Edits to an antibody Fv against Lactobacillus thioredoxin

The target was thioredoxin from Lactobacillus: MIKNSLNTIPDNAVLYFDNDWCAQCYGETNVVKDFTQIVGDVVPFYEINVNEKPELAQKFEVWSAPSIVLIKNGKKVDQFSKFLNFNQFKTLFNYYFSSLKSKEVKEHAR

The starting Fv, numbered sequentially along each chain, was: VH: QVQLQESGPGLVKPSETLSLTCTVSGFSVSEGTWHWVRQAPGKGLEWLGVIVGGEDKEYNTPFTSRLTISVDTSKNQFSLKLSSVTAADTAVYYCARQNDMALQHWGQGTLVTVSS VL: EIVLTQSPDFQSVTPKEKVTITCRASQSVNDFLHWYQQKPDQSPKLLIKHASTLESGIPSRFSGSGSGTDFTLTINSLEAEDAATYYCQQSYTYPATFGQGTKLEIK

Predicted starting complex, target first:
Amino acid sequence: MIKNSLNTIPDNAVLYFDNDWCAQCYGETNVVKDFTQIVGDVVPFYEINVNEKPELAQKFEVWSAPSIVLIKNGKKVDQFSKFLNFNQFKTLFNYYFSSLKSKEVKEHAR
Amino acid sequence: QVQLQESGPGLVKPSETLSLTCTVSGFSVSEGTWHWVRQAPGKGLEWLGVIVGGEDKEYNTPFTSRLTISVDTSKNQFSLKLSSVTAADTAVYYCARQNDMALQHWGQGTLVTVSS
Amino acid sequence: EIVLTQSPDFQSVTPKEKVTITCRASQSVNDFLHWYQQKPDQSPKLLIKHASTLESGIPSRFSGSGSGTDFTLTINSLEAEDAATYYCQQSYTYPATFGQGTKLEIK
């Protein structure tokens, strides 16, 4: 399930940033939802609206939507400021997170 | 803006350990994805390895027994150690930061010569 | 390991000409293929990311195309400062690999 509230930075996470004026975000939201159904128990996924949470967008240096920020070991490790189709998202996710076992990522996201 | 600068000895004797440091400014070294790449004189670019989020490491296959990449968060640096060097390790060594899956920022490079 | 083979290895070109450099991957890298320019005695500089996306600050005479295994870097109307060696690089999987390079000289 995609989470809508980020209070502390988890050890591993995918942060999906959208905004109110983003035509491509409808497509990206569907890709994120579909991908979360497959791997959502590996790492938590967060949806962050830049208009509602501008302080988080500033913190992660997000200047456009859609944008994906990847958190590994409690740190931002990469950022993608474009639309990602399902296969691109899968490749990026596996690049950074394929070494994770099914373990306590959910516990950090609670 | 992110800047990277390599430093270390320019001359290393055969069989000794090559040790280099990349000093990072404008970004925290504990964040991001950091690479070492080298280039022998007159040759192409060769990827050595990466450290991700200050912890996870991947090394190119020929270097797995000789290469160590590490981070010093207090100095905002990441480092390369290559043991048991030979003349084949003579190269310009670059540090680089990955963003958007590409090597977006590069240091200026430092020449290391392995010679008796 | 994914091998990237560039063509040609070397090309001497006249200013204002169109230059095409190819990169062929031994297996699909989707669009995770990037191009770098290295001028003499300088570090590499990112030109094009994800096969076709021009990096900020890079002149529009540079363009890239391709996906999967076959990629092309194009320089429209070559300028003297474009004399350099060009490398493709894949970030699809570890280990990251570079093409062998293509050296362009201006004549």
């Amino acid at each position: 399930m995609i989470k809508n509230s980020l209070n502390t930075i988890p050890d591993n996470a995918v942060l999906y940033f959208d905004n109110d004026w983003c035509a491509q975000c409808y497509g990206e939201t569907n890709v994120v939802k579909d991908f979360t159904q497959i791997v959502g128990d590996v790492v938590p996924f967060y949806e962050i609206n830049v208009n509602e949470k501008p302080e988080l967008a500033q913190k992660f240096e997000v200047w456009s939507a859609p944008s994906i920020v990847l958190i590994k070991n409690g740190k931002k490790v990469d950022q993608f400021s474009k639309f990602l189709n399902f296969n691109q998202f899968k490749t990026l996710f596996n690049y950074y997170f394929s070494s994770l076992k099914s373990k306590e990522v959910k516990e950090h996201a609670r | 803006q992110v800047q990277l600068q390599e430093s270390g000895p320019g001359l290393v004797k055969p069989s000794e350990t090559l040790s280099l440091t990349c000093t990072v400014s404008g970004f925290s070294v504990s964040e991001g994805t950091w690479h070492w790449v080298r280039q022998a004189p007159g040759k192409g670019l060769e990827w050595l390895g990466v450290i991700v989020g200050g912890e996870d490491k991947e090394y190119n296959t020929p270097f797995t027994s000789r290469l160590t990449i590490s981070v010093d968060t207090s100095k905002n640096q990441f480092s390369l150690k290559l043991s048991s060097v030979t003349a084949a390790d003579t190269a310009v060594y670059y540090c680089a930061r990955q963003n958007d899956m590409a090597l977006q920022h590069w240091g200026q490079g430092t020449l290391v010569t392995v010679s008796s | 390991e994914i091998v990237l083979t560039q063509s040609p290895d070397f090309q001497s070109v006249t200013p204002k000409e169109k230059v095409t450099i190819t990169c062929r991957a031994s297996q699909s890298v989707n669009d995770f293929l990037h191009w770098y320019q290295q001028k003499p005695d300088q570090s590499p500089k990112l030109l094009i990311k994800h096969a076709s996306t021009l990096e900020s600050g890079i002149p529009s005479r540079f363009s890239g195309s391709g996906s999967g295994t076959d990629f092309t870097l194009t320089i429209n109307s070559l300028e003297a400062e474009d004399a350099a060696t060009y490398y493709c690089q894949q970030s699809y999987t570890y280990p990251a690999t570079f093409g062998q390079g293509t050296k362009l000289e201006i004549k």

All structures and outcomes were computational predictions, and none was tested experimentally.

(1) Heavy E31T shortened a CDR-H1 glutamate that rested against target K75. Predicted affinity decreased, and the starting design remained the running best. Threonine touched both target K75 and K76, so the cost probably lay in removing a negative charge near two lysines.

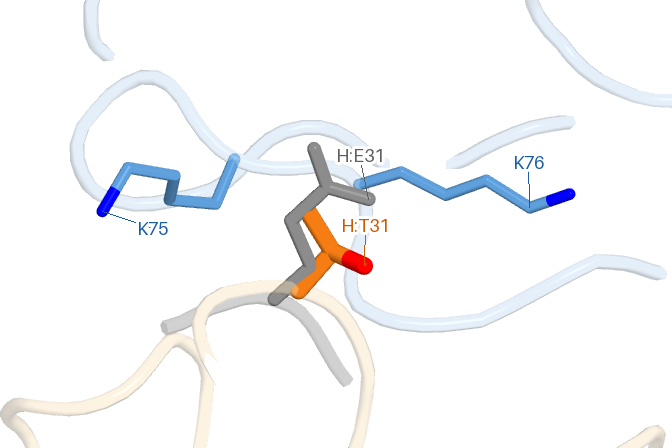
Heavy E31T beside target K75 and K76, with the old side chain gray, the new one orange and target residues blue. Each close-up shows one of several predicted models, with close polar atoms joined by dashes; some don't hold up in repeat predictions, and the text doesn't count them.

(2) Heavy D56F replaced the CDR-H2 aspartate that formed a salt bridge with target K72 and a hydrogen bond with target N73. By the model, the mutant was far less likely to bind. It could not be placed reliably, plausibly because a phenyl ring can supply neither polar interaction.

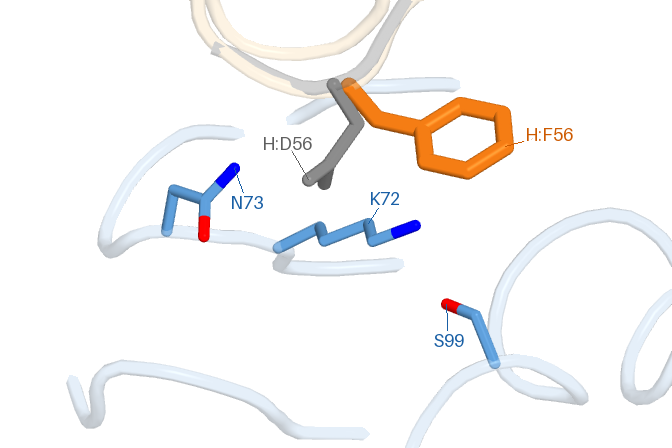
Heavy D56F laid onto the earlier design's pose, near target K72, N73 and S99.

(3) Heavy E31I was paired with light Y92Q in CDR-L3, where the old residues lay against target K75 and T91, respectively. Predicted affinity fell sharply, and the binding geometry was uncertain. Losing the charge, the aromatic surface or both may have been responsible.

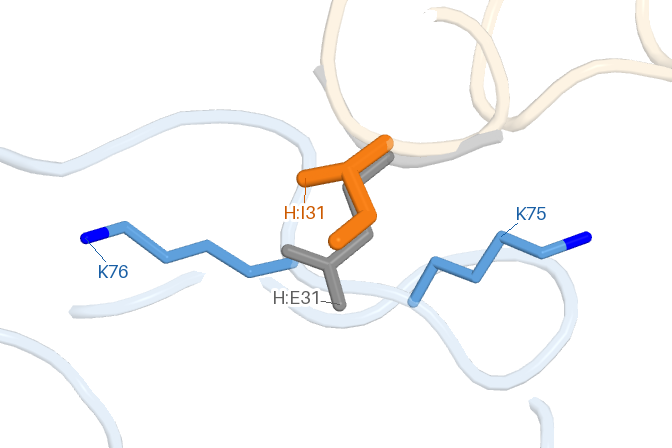
Heavy E31I with target K75 and K76.

(4) Heavy M101G came with light N30Y. The CDR-H3 methionine nestled against target F80, L92 and Y95 and hydrogen-bonded through its backbone to target D78, while the CDR-L1 asparagine only grazed target T91. A large decrease in predicted affinity followed, with no dependable pose. Stripping the methionine side chain from a hydrophobic patch was a likely cause, though the edits were not separated.

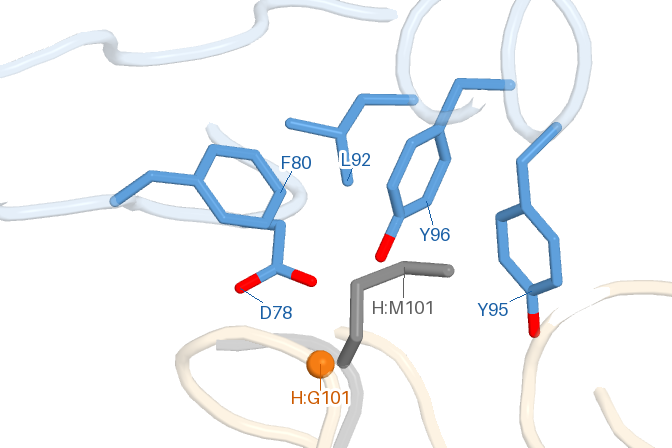
Heavy M101G superimposed on the earlier design's pose, among target D78, F80, L92, Y95 and Y96.

(5) Heavy G32A and light D31S altered a CDR-H1 glycine that shared a backbone hydrogen bond with target K76, and a CDR-L1 aspartate hydrogen-bonded to target Q88. The model made this mutant much less likely to bind and gave it no clear placement. The added methyl may have crowded the paired backbones, or serine may have served target Q88 poorly.

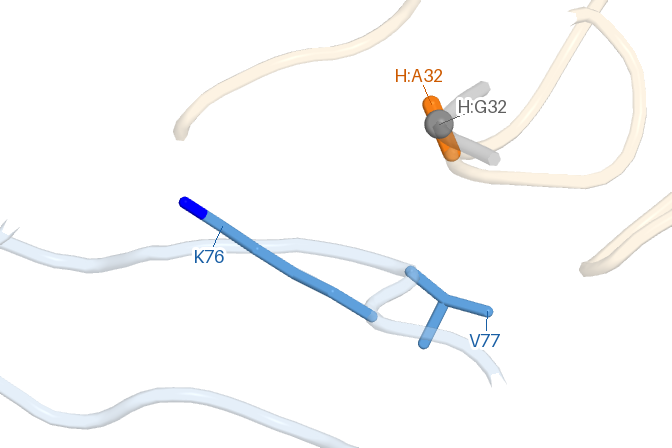
Heavy G32A next to target K76 and V77.

(6) Heavy N99A trimmed a CDR-H3 asparagine in marginal contact with target D78 and Q79. Predicted affinity decreased. Alanine still brushed target D78 but no longer reached Q79, suggesting that even this small contact was useful.

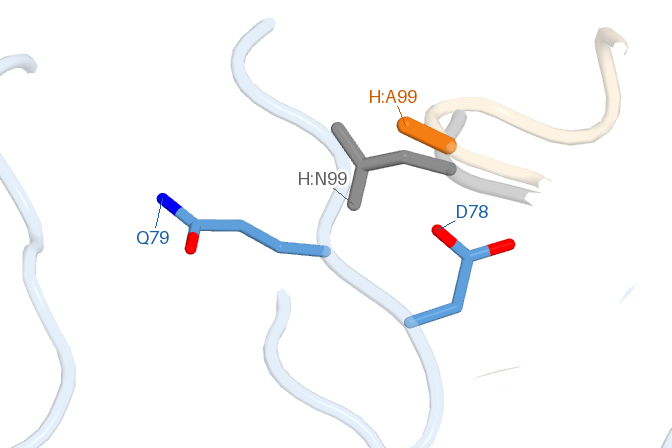
Heavy N99A with target D78 and Q79.

(7) Heavy T33Y enlarged a CDR-H1 threonine that hydrogen-bonded to the backbone of target V77. Binding became far less likely in the model, and no reliable complex emerged. Tyrosine also has a hydroxyl, but carries it beyond a ring, probably too far out to make the same bond.

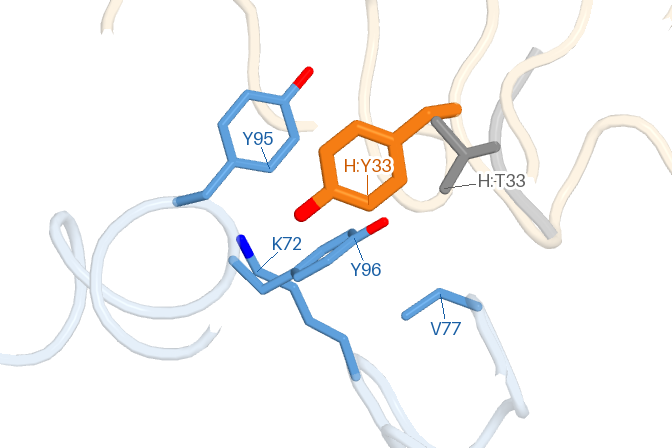
Heavy T33Y among target K72, V77, Y95 and Y96.

(8) Heavy G32A returned, now with light D31G, again changing the residues bonded to target K76 and Q88. Predicted affinity was lower than for the running best. Alanine kept the backbone bond to target K76, whereas light G31 made no consistent contact. New hydrogen bonds, from heavy Q98 to target D78 and from light N30 to the backbone of target N87, did not compensate. Alanine could therefore be accommodated, which cast suspicion on the lost aspartate, although neither edit was tested alone.

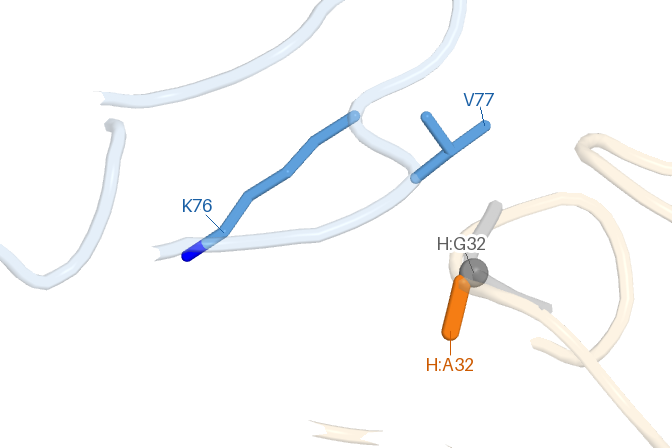
Heavy G32A alongside target K76 and V77.

(9) Heavy T33I exchanged the threonine bonded to the target V77 backbone for another branched residue. Predicted affinity dropped steeply, leaving the pose unresolved. Isoleucine has no hydroxyl, so this and the tyrosine mutant both pointed to a need for a small hydrogen-bonding side chain.

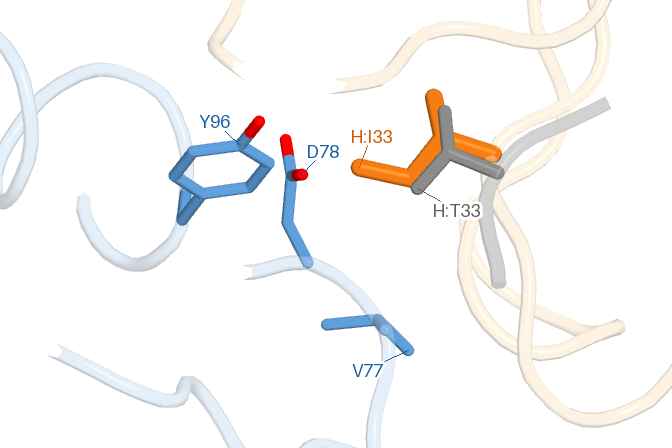
Heavy T33I near target V77, D78 and Y96.

(10) Heavy G53Y and light Y92T changed a CDR-H2 glycine that skimmed target V77 and the tyrosine lying against target T91. The pair was far less likely to bind, by the model, which found no trustworthy arrangement. A ring may not have fitted at heavy position 53, and threonine may have covered target T91 less well.

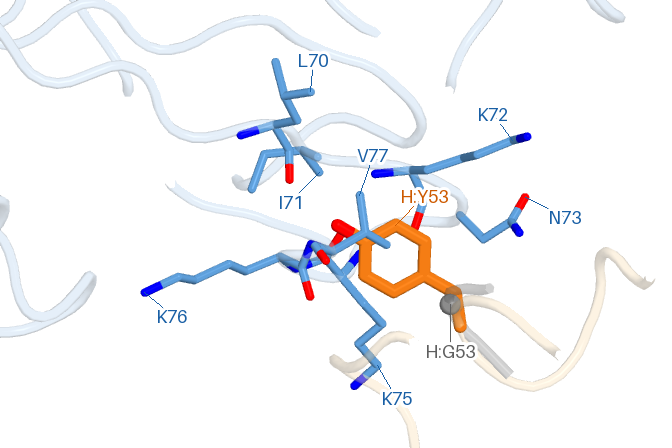
Heavy G53Y laid onto the earlier design's pose, near target residues including K72, N73, K75 and V77.

(11) Heavy N99L put a nonpolar residue of similar size in place of the asparagine that lightly touched target D78 and Q79. Predicted affinity was essentially unchanged, and the edit was not kept. Leucine settled against target Q79. Taken with the alanine mutant, this suggested that reach mattered more here than polarity.

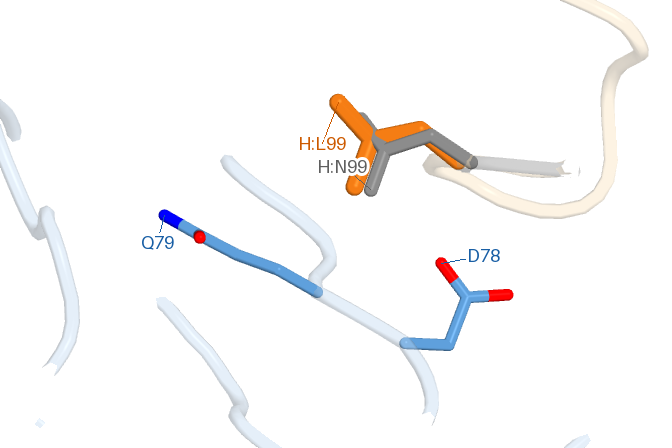
Heavy N99L beside target D78 and Q79.

(12) Heavy Q98L and heavy N99K edited neighbours in CDR-H3. The glutamine hydrogen-bonded to target Y95 and Y96 and leaned on the former, while the asparagine grazed target D78 and Q79. Predicted affinity decreased greatly, and the model could not settle on a pose. Leucine's inability to hydrogen-bond with the tyrosines offered one explanation, but the new positive charge may also have contributed.

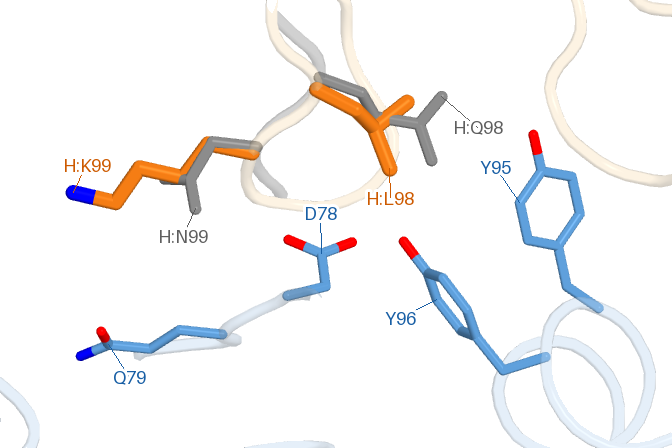
Heavy Q98L and N99K with target D78, Q79, Y95 and Y96.

(13) Heavy E55D removed one methylene from a CDR-H2 glutamate resting on target N73. The model judged the mutant less likely to bind. Aspartate scarcely reached target N73, and heavy Q98 gained a hydrogen bond to target D78 while losing its close fit against target Y95. Since charge was conserved, length appeared to matter.

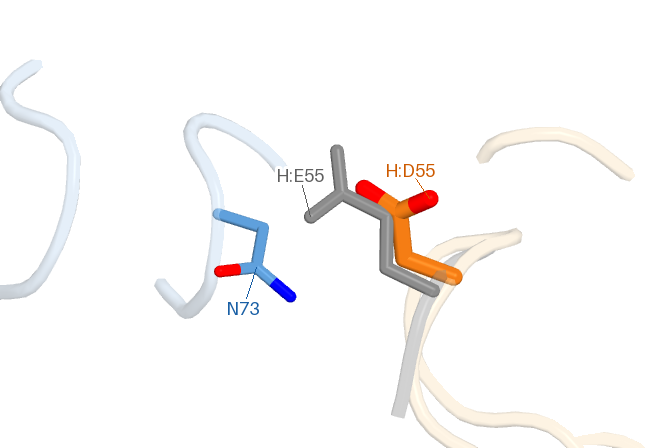
Heavy E55D next to target N73.

(14) Heavy D100E lengthened a CDR-H3 aspartate that touched target F80 and hydrogen-bonded through its backbone to target D78. Predicted affinity increased greatly, and this mutant replaced the starting design as the running best. Glutamate kept both contacts and added a hydrogen bond to the backbone of target S81, while light H50 came against target F80. The extra methylene probably brought the carboxylate within reach of that backbone.

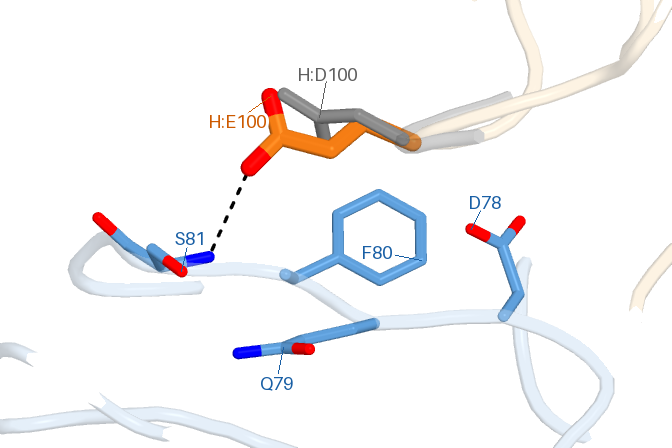
Heavy D100E along target D78, Q79, F80 and S81.

(15) Heavy E31Y and heavy G53Y were added to the design carrying heavy D100E. There the glutamate lay against target K75, and the glycine faintly touched target N73, K75 and V77. Modelled binding became far less likely, with no well-defined complex. Lost charge and added bulk were both plausible causes, consistent with earlier mutants at these positions, but their effects could not be separated.

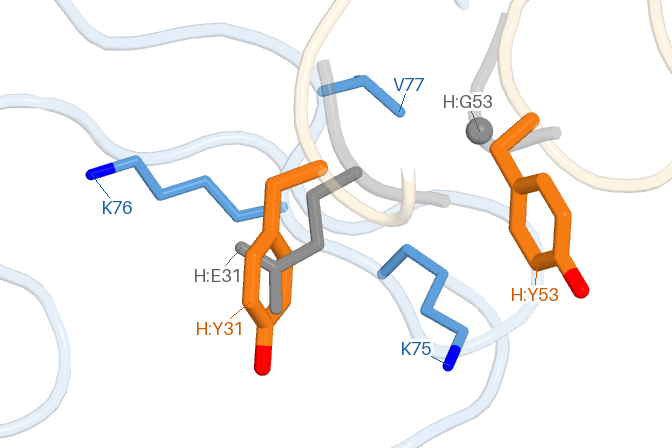
Heavy G53Y and E31Y near target K75, K76 and V77.

(16) Light N30D and light Y94W were made together. In the running best, the asparagine hydrogen-bonded to target T91, and the CDR-L3 tyrosine both lay against and hydrogen-bonded to target Y95. Predicted affinity increased, and both edits were kept. Tryptophan stayed against target Y95 and bonded to its backbone, aspartate only brushed target N87 and Q88, and heavy Q98 gained a hydrogen bond to target D78. The indole's broad face and NH donor may have suited this site, though the gain could not be assigned to either edit alone.

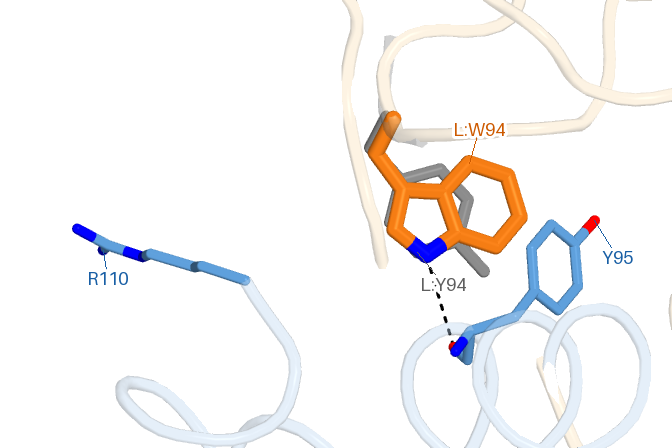
Light Y94W with target Y95 and R110.

The best design overall carried heavy D100E, light N30D and light Y94W, and had a confidently modelled interface and far higher predicted affinity than the start: VH: QVQLQESGPGLVKPSETLSLTCTVSGFSVSEGTWHWVRQAPGKGLEWLGVIVGGEDKEYNTPFTSRLTISVDTSKNQFSLKLSSVTAADTAVYYCARQNEMALQHWGQGTLVTVSS VL: EIVLTQSPDFQSVTPKEKVTITCRASQSVDDFLHWYQQKPDQSPKLLIKHASTLESGIPSRFSGSGSGTDFTLTINSLEAEDAATYYCQQSYTWPATFGQGTKLEIK

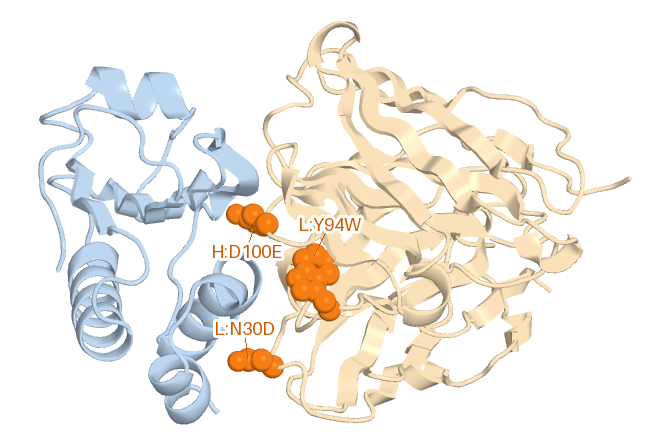
The whole final complex, with the target pale blue, the binder pale orange and side chains that differ from the start as orange spheres.

The predictions favored a binder that followed the target backbone from K76 to S81 with hydrogen bonds. This involved glycine at heavy 32, a small hydroxyl-bearing residue at heavy 33, the backbones of heavy 100 and 101, and glutamate rather than aspartate at heavy 100, the one gain traced to a single edit. Near target K72, N73 and K75, they favored acidic side chains: glutamate at heavy 31 and 55, and aspartate at heavy 56.

Support for the contacts with the target helix came from paired edits and was less certain. The favored arrangement had hydrophobic heavy M101 against target F80, L92 and Y95, the amide of heavy Q98 bonded to target Y95 and Y96, and light D31 bonded to target Q88. Aromatic residues at light 92 and 94 covered target T91 and Y95, with light W94 preferred in combination with light D30. Heavy 99 tolerated leucine but lost ground with alanine. The predictions argued against removing or shortening the interface acids, replacing hydrogen-bonding side chains with purely nonpolar ones, and placing bulky rings at heavy 33 or, probably, heavy 53.